Editing a nanobody against an NADP-dependent oxidoreductase domain-containing protein

Target sequence: MPPFTRSASGRGHLSEHARLLQYVLCVRERSTRAVPWEPHTVGVPAPRSSSALARINDVAFYANAREEVSALAGVCVDLLYLHTPVTGEHGECHCGGCLLAWPCPTFARLCRLLA

Starting nanobody (VHH) sequence: QVQLVESGGGLVQAGGSLRLSCAVSGRISDYANAGWFRQAPGKEREFVATILLQVGVALYADSVKGRFTISRDTAKNMVFLQMNSLKIEDTALYYCAVGRRGVYSGRYRPEDVDYWGQGTQVTVSS

In silico complex, binder last:
Amino acid sequence: MPPFTRSASGRGHLSEHARLLQYVLCVRERSTRAVPWEPHTVGVPAPRSSSALARINDVAFYANAREEVSALAGVCVDLLYLHTPVTGEHGECHCGGCLLAWPCPTFARLCRLLA
Amino acid sequence: QVQLVESGGGLVQAGGSLRLSCAVSGRISDYANAGWFRQAPGKEREFVATILLQVGVALYADSVKGRFTISRDTAKNMVFLQMNSLKIEDTALYYCAVGRRGVYSGRYRPEDVDYWGQGTQVTVSS
Repeated sequence: MPPFTRSASGRGHLSEHARLLQYVLCVRERSTRAVPWEPHTVGVPAPRSSSALARINDVAFYANAREEVSALAGVCVDLLYLHTPVTGEHGECHCGGCLLAWPCPTFARLCRLLA
Repeated sequence: QVQLVESGGGLVQAGGSLRLSCAVSGRISDYANAGWFRQAPGKEREFVATILLQVGVALYADSVKGRFTISRDTAKNMVFLQMNSLKIEDTALYYCAVGRRGVYSGRYRPEDVDYWGQGTQVTVSS
């Protein structure tokens, strides 16, 4: 993901919001459309029973990863849709979700974590 | 007081297209979102589409995804709904809506709407 471009008065954060929201929507769509993982493409577990249990847990993780990514991307979509910029009558910008000045702390954190 | 005036409804054959327009008497940049809802006879008002007014990102109800497109023109304070591949079940009174607060991406609920238009009728015949 390319670095965010800063512009005067935080207006670059309007384009950053759109870009990030479209990114997480794309992640959700790609993961939803992905072919479900099948166990035969993962190697066999190690021969010991304790390593077999660890391997079974790894296989369960891989088998569920597509759905888990879709769910987590959905959380990010929800937060970015809620925490959306709103321009007031005099040009001031605030968050439509938390009403703090734009960019709000929630949006700023999402930008940092998903950069 | 903000007024929303819809236009573009009418009678159309199944498979046809219509474009709805919503003129907003105030500045749409003052709102977080705009959207379209519809109400068929005997049914509750249901979400159709929404758009984040500042950034232009849209979400759709599953029943219309791929067939309908919401858009806006912030300079003209207009919101649009392009409806393609219309089906008989799309027959309804269509309402334009705007809201000041952000909403979760799940469903834009009627309770989240600050201002409604009076509606424009869309009738799809076979």

The target was an NADP-dependent oxidoreductase domain-containing protein from Nocardiopsaceae, possibly a single domain of it. The site combined a helical surface (His17, Ala18, Leu21, Leu25, Asp78, Tyr81 and Leu82), a strand from Pro85 to Gly88, and loop residues including Thr84, Gly96 and Leu99. The binder's CDR1 met the strand, CDR2 lay across the helices and the start of the strand, and CDR3 reached from target Asp78 to Leu99. Numbering runs sequentially along each chain and follows no antibody scheme. All structures and outcomes were computed, and none was confirmed by experiment.

Round 1 tried S105N in CDR3. Binder Ser105 had hydrogen-bonded to target Asp78 through both backbone and side chain, and had rested against target Tyr81. The variant ranked far worse than the starting design and was dropped. It could not be placed reliably on the target, so its contacts were unknown. The longer, polar amide may have fitted poorly so close to the helix.

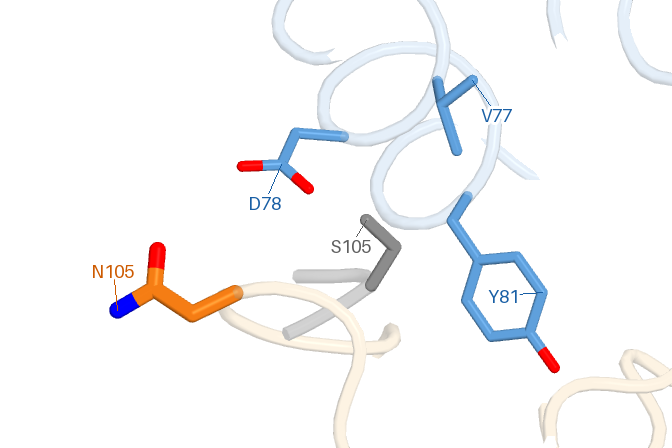
S105N laid onto the earlier design's pose, with the old side chain in gray, the new one in orange, and target Val77, Asp78 and Tyr81 in blue. These views use one predicted model apiece and draw its polar contacts as dashes; the text counts only contacts that most of the models share.

Round 2 applied D30S+V103P to the starting design. Binder Asp30 had only grazed target Val86 to Glu89, while binder Val103 had packed against target Tyr81 and shared a backbone hydrogen bond with target Leu82. The pair underperformed in silico and was set aside. Ser30 remained peripheral, and Pro103 kept the Tyr81 contact but lost the bond to Leu82. Neighbouring CDR3 residues also lost contacts with target Leu99, Gly96 and Asp78. Proline lacks a backbone NH and restricts loop shape, which made it the likelier cause, although the edits were not separated.

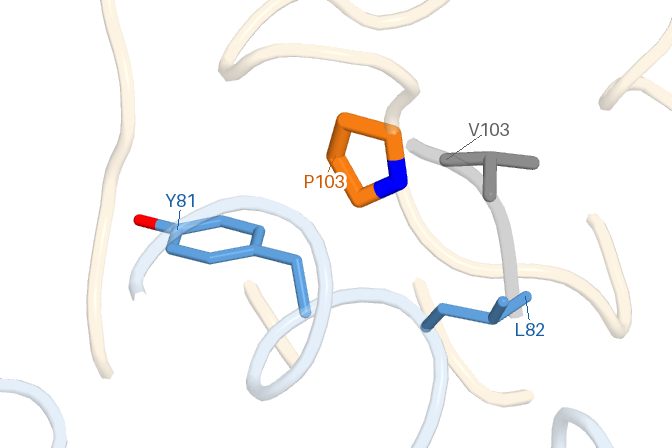
V103P beside target Tyr81 and Leu82.

Round 3 combined T50M+G102A. Binder Thr50 in CDR2 had touched target Tyr81, and binder Gly102 in CDR3 had bonded backbone to backbone with target Gly96. The combination was predicted to be strongly deleterious, leaving the starting design in place. No dependable binding geometry emerged. Methionine might have crowded Tyr81, or the added methyl at 102 might have distorted a tight turn.

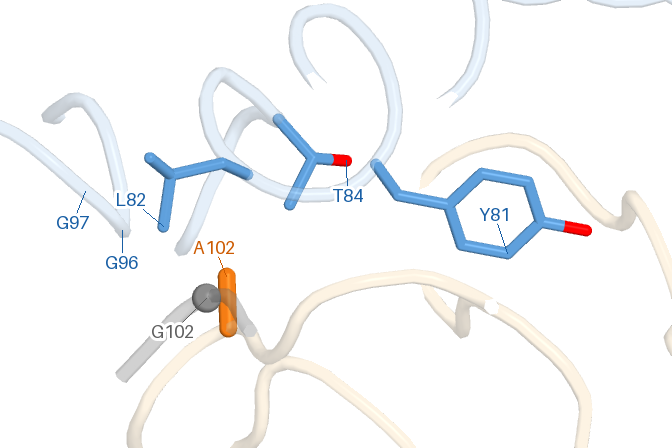
G102A with target Tyr81, Leu82, Thr84, Gly96 and Gly97.

Round 4 tested V55T+G102P. Binder Val55 in CDR2 had nestled among target His17, Ala18 and Pro85, and Gly102 had supplied the backbone link to target Gly96. This variant ranked far below the starting design and was discarded. Its placement was too uncertain to read contacts from. Threonine put a hydroxyl at a largely nonpolar contact, and proline stiffened a flexible position. Both variants lacking Gly102 had fared badly, suggesting a need for glycine, but each carried a second edit.

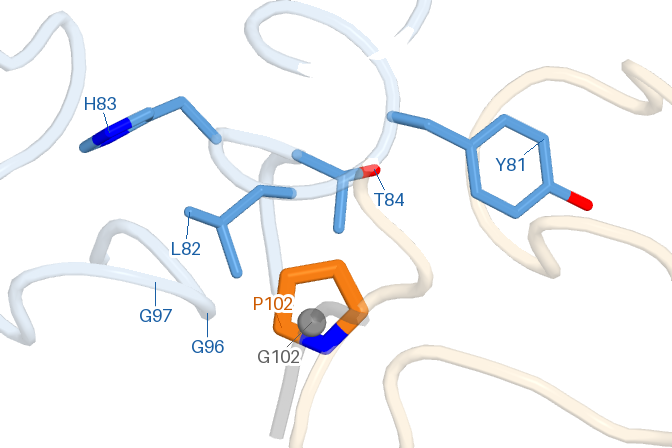
G102P overlaid on the earlier design's pose, near target Tyr81 to Thr84, Gly96 and Gly97.

Round 5 made the single edit S29A in CDR1, where the backbone of binder Ser29 had hydrogen-bonded to that of target Thr87. The edit was predicted to be neutral and was not carried forward. Ala29 only brushed Thr87, which suggested that neither the serine hydroxyl nor this particular backbone bond contributed much.

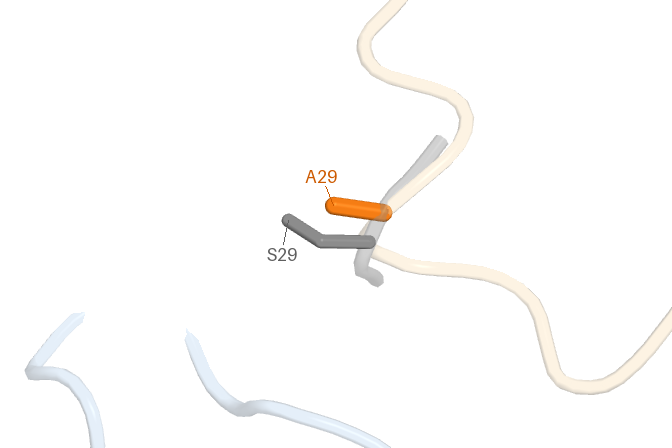
S29A, with no target residue close enough to be drawn.

Round 6 introduced D30N+S105V. Binder Asp30 had sat loosely beside target Val86 to Glu89, and binder Ser105 had engaged target Asp78 and Tyr81. The variant outperformed the starting design in silico and became the best design so far. Asn30 stayed as loosely placed as aspartate. Val105 gave up the side-chain bond to Asp78 but retained the backbone bond and the Tyr81 packing. New backbone hydrogen bonds joined binder Thr50 to Tyr81 and binder Gly106 to Asp78. Compact, nonpolar valine may have suited the tyrosine ring better than serine or asparagine, and removing a negative charge near Glu89 may also have helped. Neither edit could be credited alone.

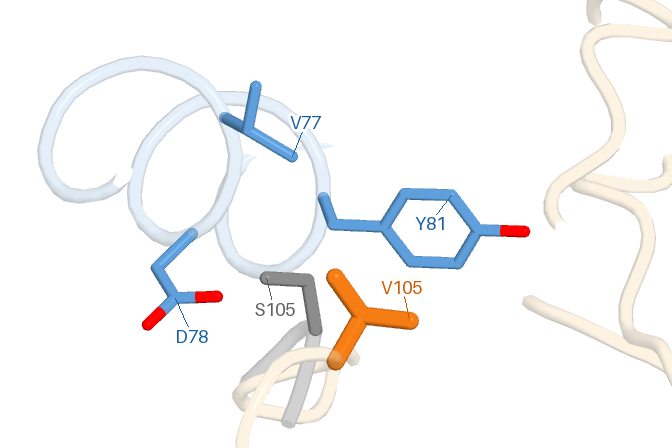
S105V next to target Val77, Asp78 and Tyr81.

Round 7 added L52V to that design. Binder Leu52 in CDR2 had lain against target Tyr81 and Thr84. The result was expected to be a much weaker binder and was not kept. Val52 reached Tyr81 but no longer packed against Thr84. Binder Thr50 lost its bond to Tyr81, while binder Val55 and Leu59 lost packing with target Pro85 and Leu25, respectively. These scattered changes suggested that branching next to the backbone had shifted CDR2 as a whole.

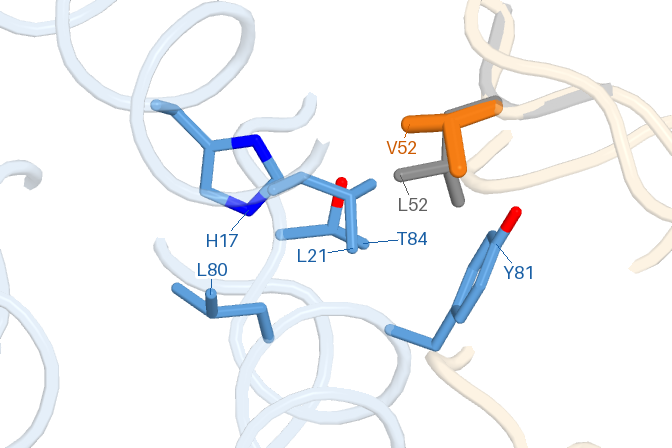
L52V among target His17, Leu21, Leu80, Tyr81 and Thr84.

Round 8 tried Y31L+L59F. Binder Tyr31 had made only glancing contact with target Val86, whereas binder Leu59 had bridged target Leu25 and Tyr81. Together the edits were predicted to be beneficial, and both joined the best design so far. Leu31 remained marginal, and Phe59 packed against Tyr81 but not Leu25. In CDR1, the backbone bond to target Thr87 passed from Ser29 to Asn30, Ser29 settled against target Glu89, and Arg27 formed a salt bridge with that glutamate. Binder Thr50 lost its hold on Tyr81. Aromatic packing at 59, a better seated CDR1, or both could have accounted for the gain.

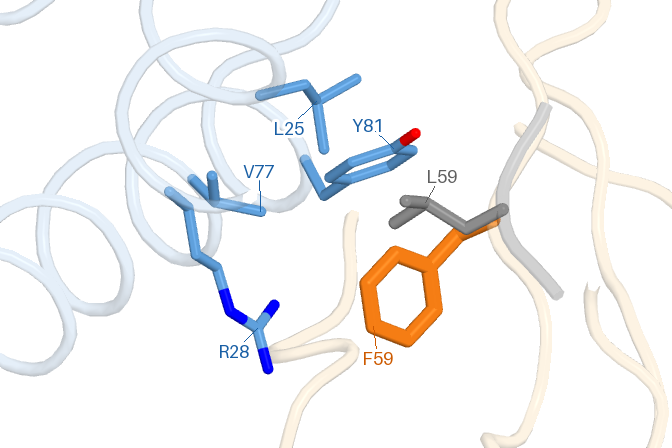
L59F with target Leu25, Arg28, Val77 and Tyr81.

Round 9 tested V105K. Binder Val105 had leaned on target Tyr81 and made a backbone hydrogen bond to target Asp78. The edit was predicted to be severely damaging, so valine stayed. The model gave no trustworthy arrangement of the complex. Although lysine could in principle pair with Asp78, this result and that for asparagine pointed to a position suited to short side chains.

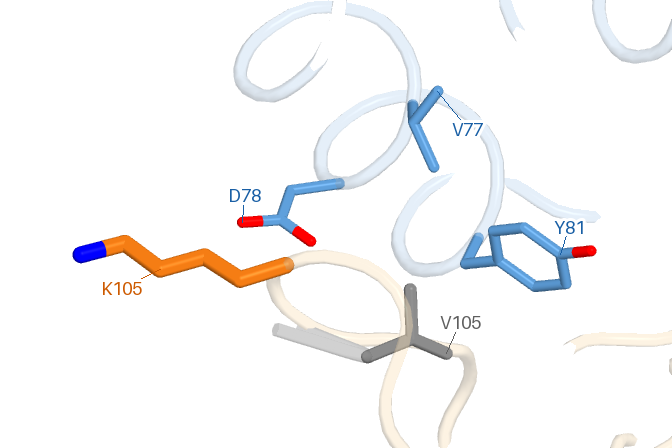
V105K superimposed on the earlier design's pose, beside target Val77, Asp78 and Tyr81.

Round 10 examined N30R, at the binder residue whose backbone now paired with target Thr87. It ranked worse than the best design so far and was dropped. Arg30 packed against target Glu89 and formed a salt bridge with it, but the Thr87 bond was gone. A probably exposed ion pair, with a glutamate already engaged by binder Arg27, seemed a poor exchange for backbone pairing along the strand.

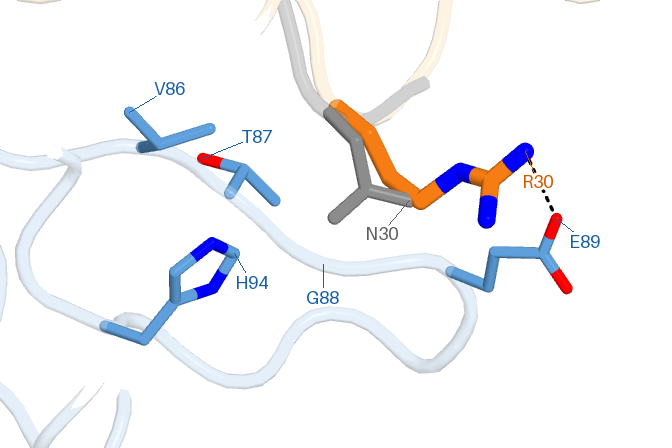
N30R alongside target Val86, Thr87, Gly88, Glu89 and His94.

Round 11 made V103F. Binder Val103 had formed backbone-to-backbone hydrogen bonds with target Tyr81 and Leu82. The variant underperformed in silico, and valine was retained. Phe103 preserved those bonds and added packing against Tyr81, but binder Gly106 lost its bond to target Asp78. Making room for the ring may have displaced the following stretch of CDR3.

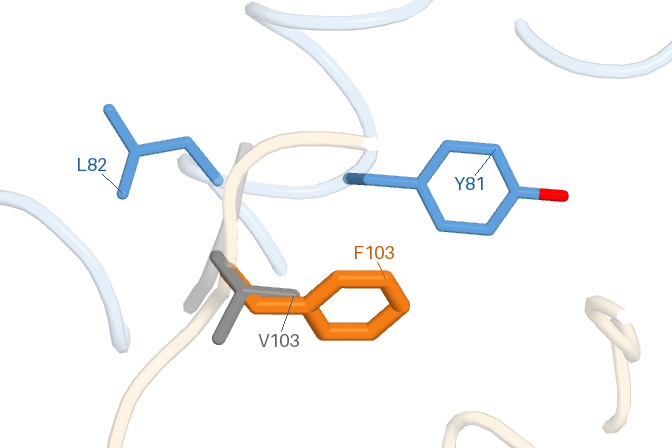
V103F near target Tyr81 and Leu82.

Round 12 tried Q54E in CDR2. Binder Gln54 had stretched over target Pro85 and Val86 and hydrogen-bonded to target Thr87. The variant was expected to be a far weaker binder and was rejected. Its position on the target was unresolved. Glutamate has nearly the shape of glutamine, so the likely problem was the loss of the amide hydrogen-bond donor or the cost of partly burying a charge.

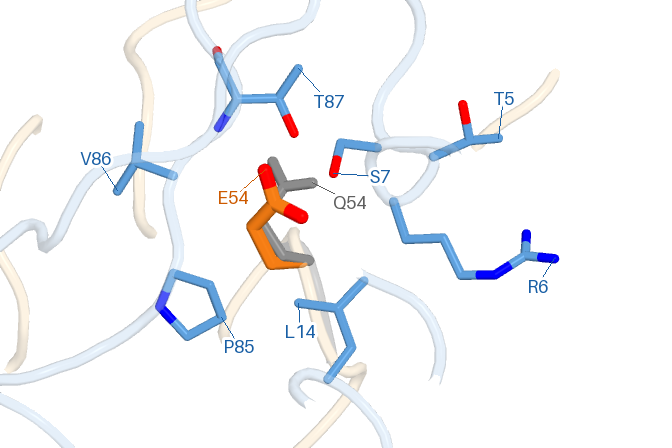
Q54E laid onto the earlier design's pose, with target residues including Thr5, Leu14, Pro85, Val86 and Thr87.

Round 13 paired A58F+F59I. Both binder residues had engaged target Tyr81, Ala58 through a backbone hydrogen bond and Phe59 through packing. The pair ranked far worse than the best design so far and was not adopted. No reliable contacts could be assigned. Added bulk at 58, or a branched aliphatic side chain replacing the ring at 59, could have upset the fit around Tyr81.

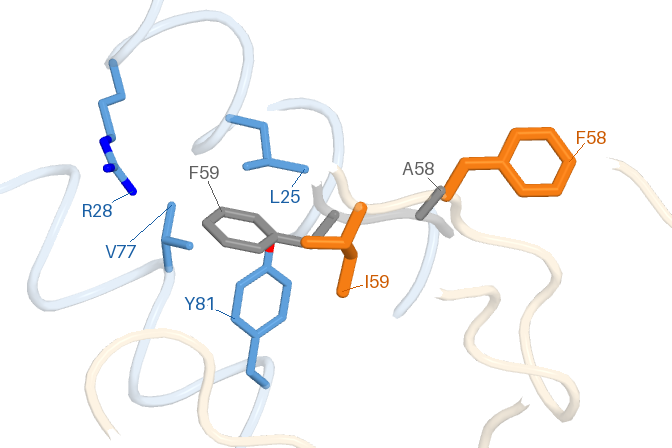
A58F+F59I with target Leu25, Arg28, Val77 and Tyr81.

Round 14 tested L31F+A32D in CDR1. Binder Leu31 had skimmed target Val86, and binder Ala32 had lightly touched target Thr84 and Val86. These edits were predicted to be highly deleterious and were discarded. The complex could not be modelled with confidence, and such faint earlier contacts did not explain the result. One possibility was that aspartate placed a charge in a sheltered spot at the base of the loop.

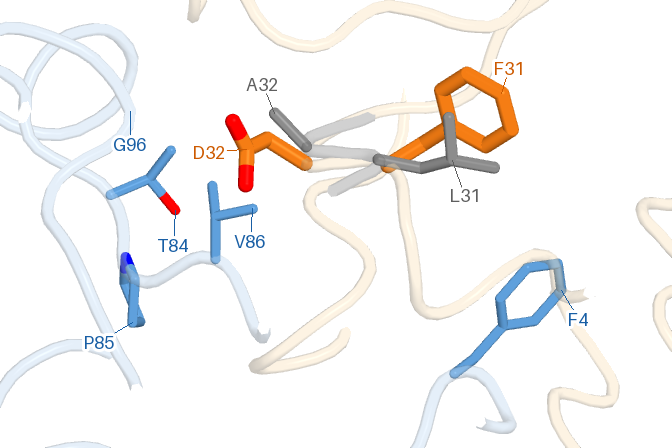
L31F+A32D overlaid on the earlier design's pose, near target Phe4, Thr84, Pro85, Val86 and Gly96.

Round 15 introduced L52P, where binder Leu52 had contacted target Tyr81 and Thr84. The edit was predicted to be advantageous, and the variant became the best design so far. Pro52 packed against Tyr81 alone. Binder Val57 gained a backbone hydrogen bond to Tyr81 and binder Phe59 reached target Leu25, while binder Gln54 lost its packing with target Val86. Valine and proline both gave up Thr84 with opposite outcomes, so that contact was unlikely to be decisive. Proline may instead have held CDR2 in a shape that suited the helices.

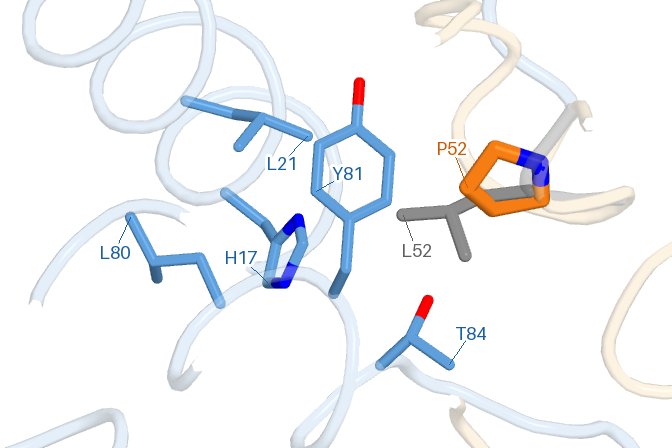
L52P among target His17, Leu21, Leu80, Tyr81 and Thr84.

Round 16 tried V103W, replacing the binder valine whose backbone bonded to target Tyr81 and Leu82. It underperformed by a wide margin in silico and was not kept. Trp103 lost those bonds and scarcely reached either residue, and binder Asn30 lost its packing against target Gly88. The indole was probably too large to let the backbone approach, extending the trend seen with phenylalanine.

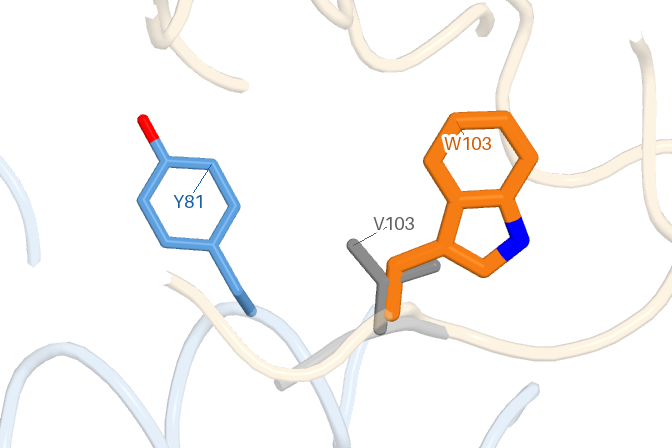
V103W beside target Tyr81.

The best design overall came from round 15 and carried D30N+Y31L+L52P+L59F+S105V. It ranked far better than the starting nanobody, and its interface was predicted with confidence.

Final sequence: QVQLVESGGGLVQAGGSLRLSCAVSGRISNLANAGWFRQAPGKEREFVATIPLQVGVAFYADSVKGRFTISRDTAKNMVFLQMNSLKIEDTALYYCAVGRRGVYVGRYRPEDVDYWGQGTQVTVSS

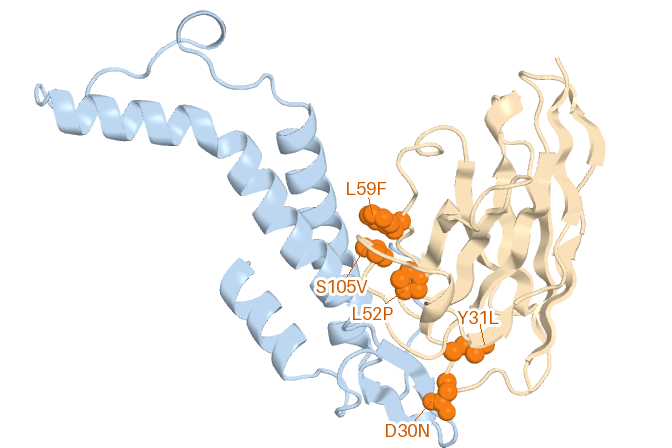
The whole final complex, with the target in pale blue, the binder in pale orange, and side chains that differ from the start as orange spheres.

Overall, the predictions favored a binder built around target Tyr81. Binder Pro52, Phe59 and Val105 packed against it, while the backbones of Val57, Ala58 and Val103 hydrogen-bonded to it. Proline at 52 was the only gain isolated by a single edit; an aromatic ring at 59 and a compact nonpolar side chain at 105 were each favored as part of a pair. Small hydrophobic residues at binder 55 and 57 covered the helix around target Ala18 and Leu21, and a neutral amide at 54 suited target Pro85 and Thr87.

The predictions also favored close backbone contact, with binder Asn30 meeting target Thr87, Gly102 meeting target Gly96, Val103 meeting target Leu82, and Gly106 meeting target Asp78. Binder Arg101 and Tyr104 added packing against target Leu99 and Asp78. Salt bridges ran from binder Arg27 to target Glu89 and from framework Lys65 to target Glu29, though neither was tested directly. The changes to avoid were large aromatics at 103, asparagine or lysine at 105, glutamate at 54, valine at 52 and arginine at 30. Paired edits also argued, less certainly, against replacing Gly102 or placing proline at 103.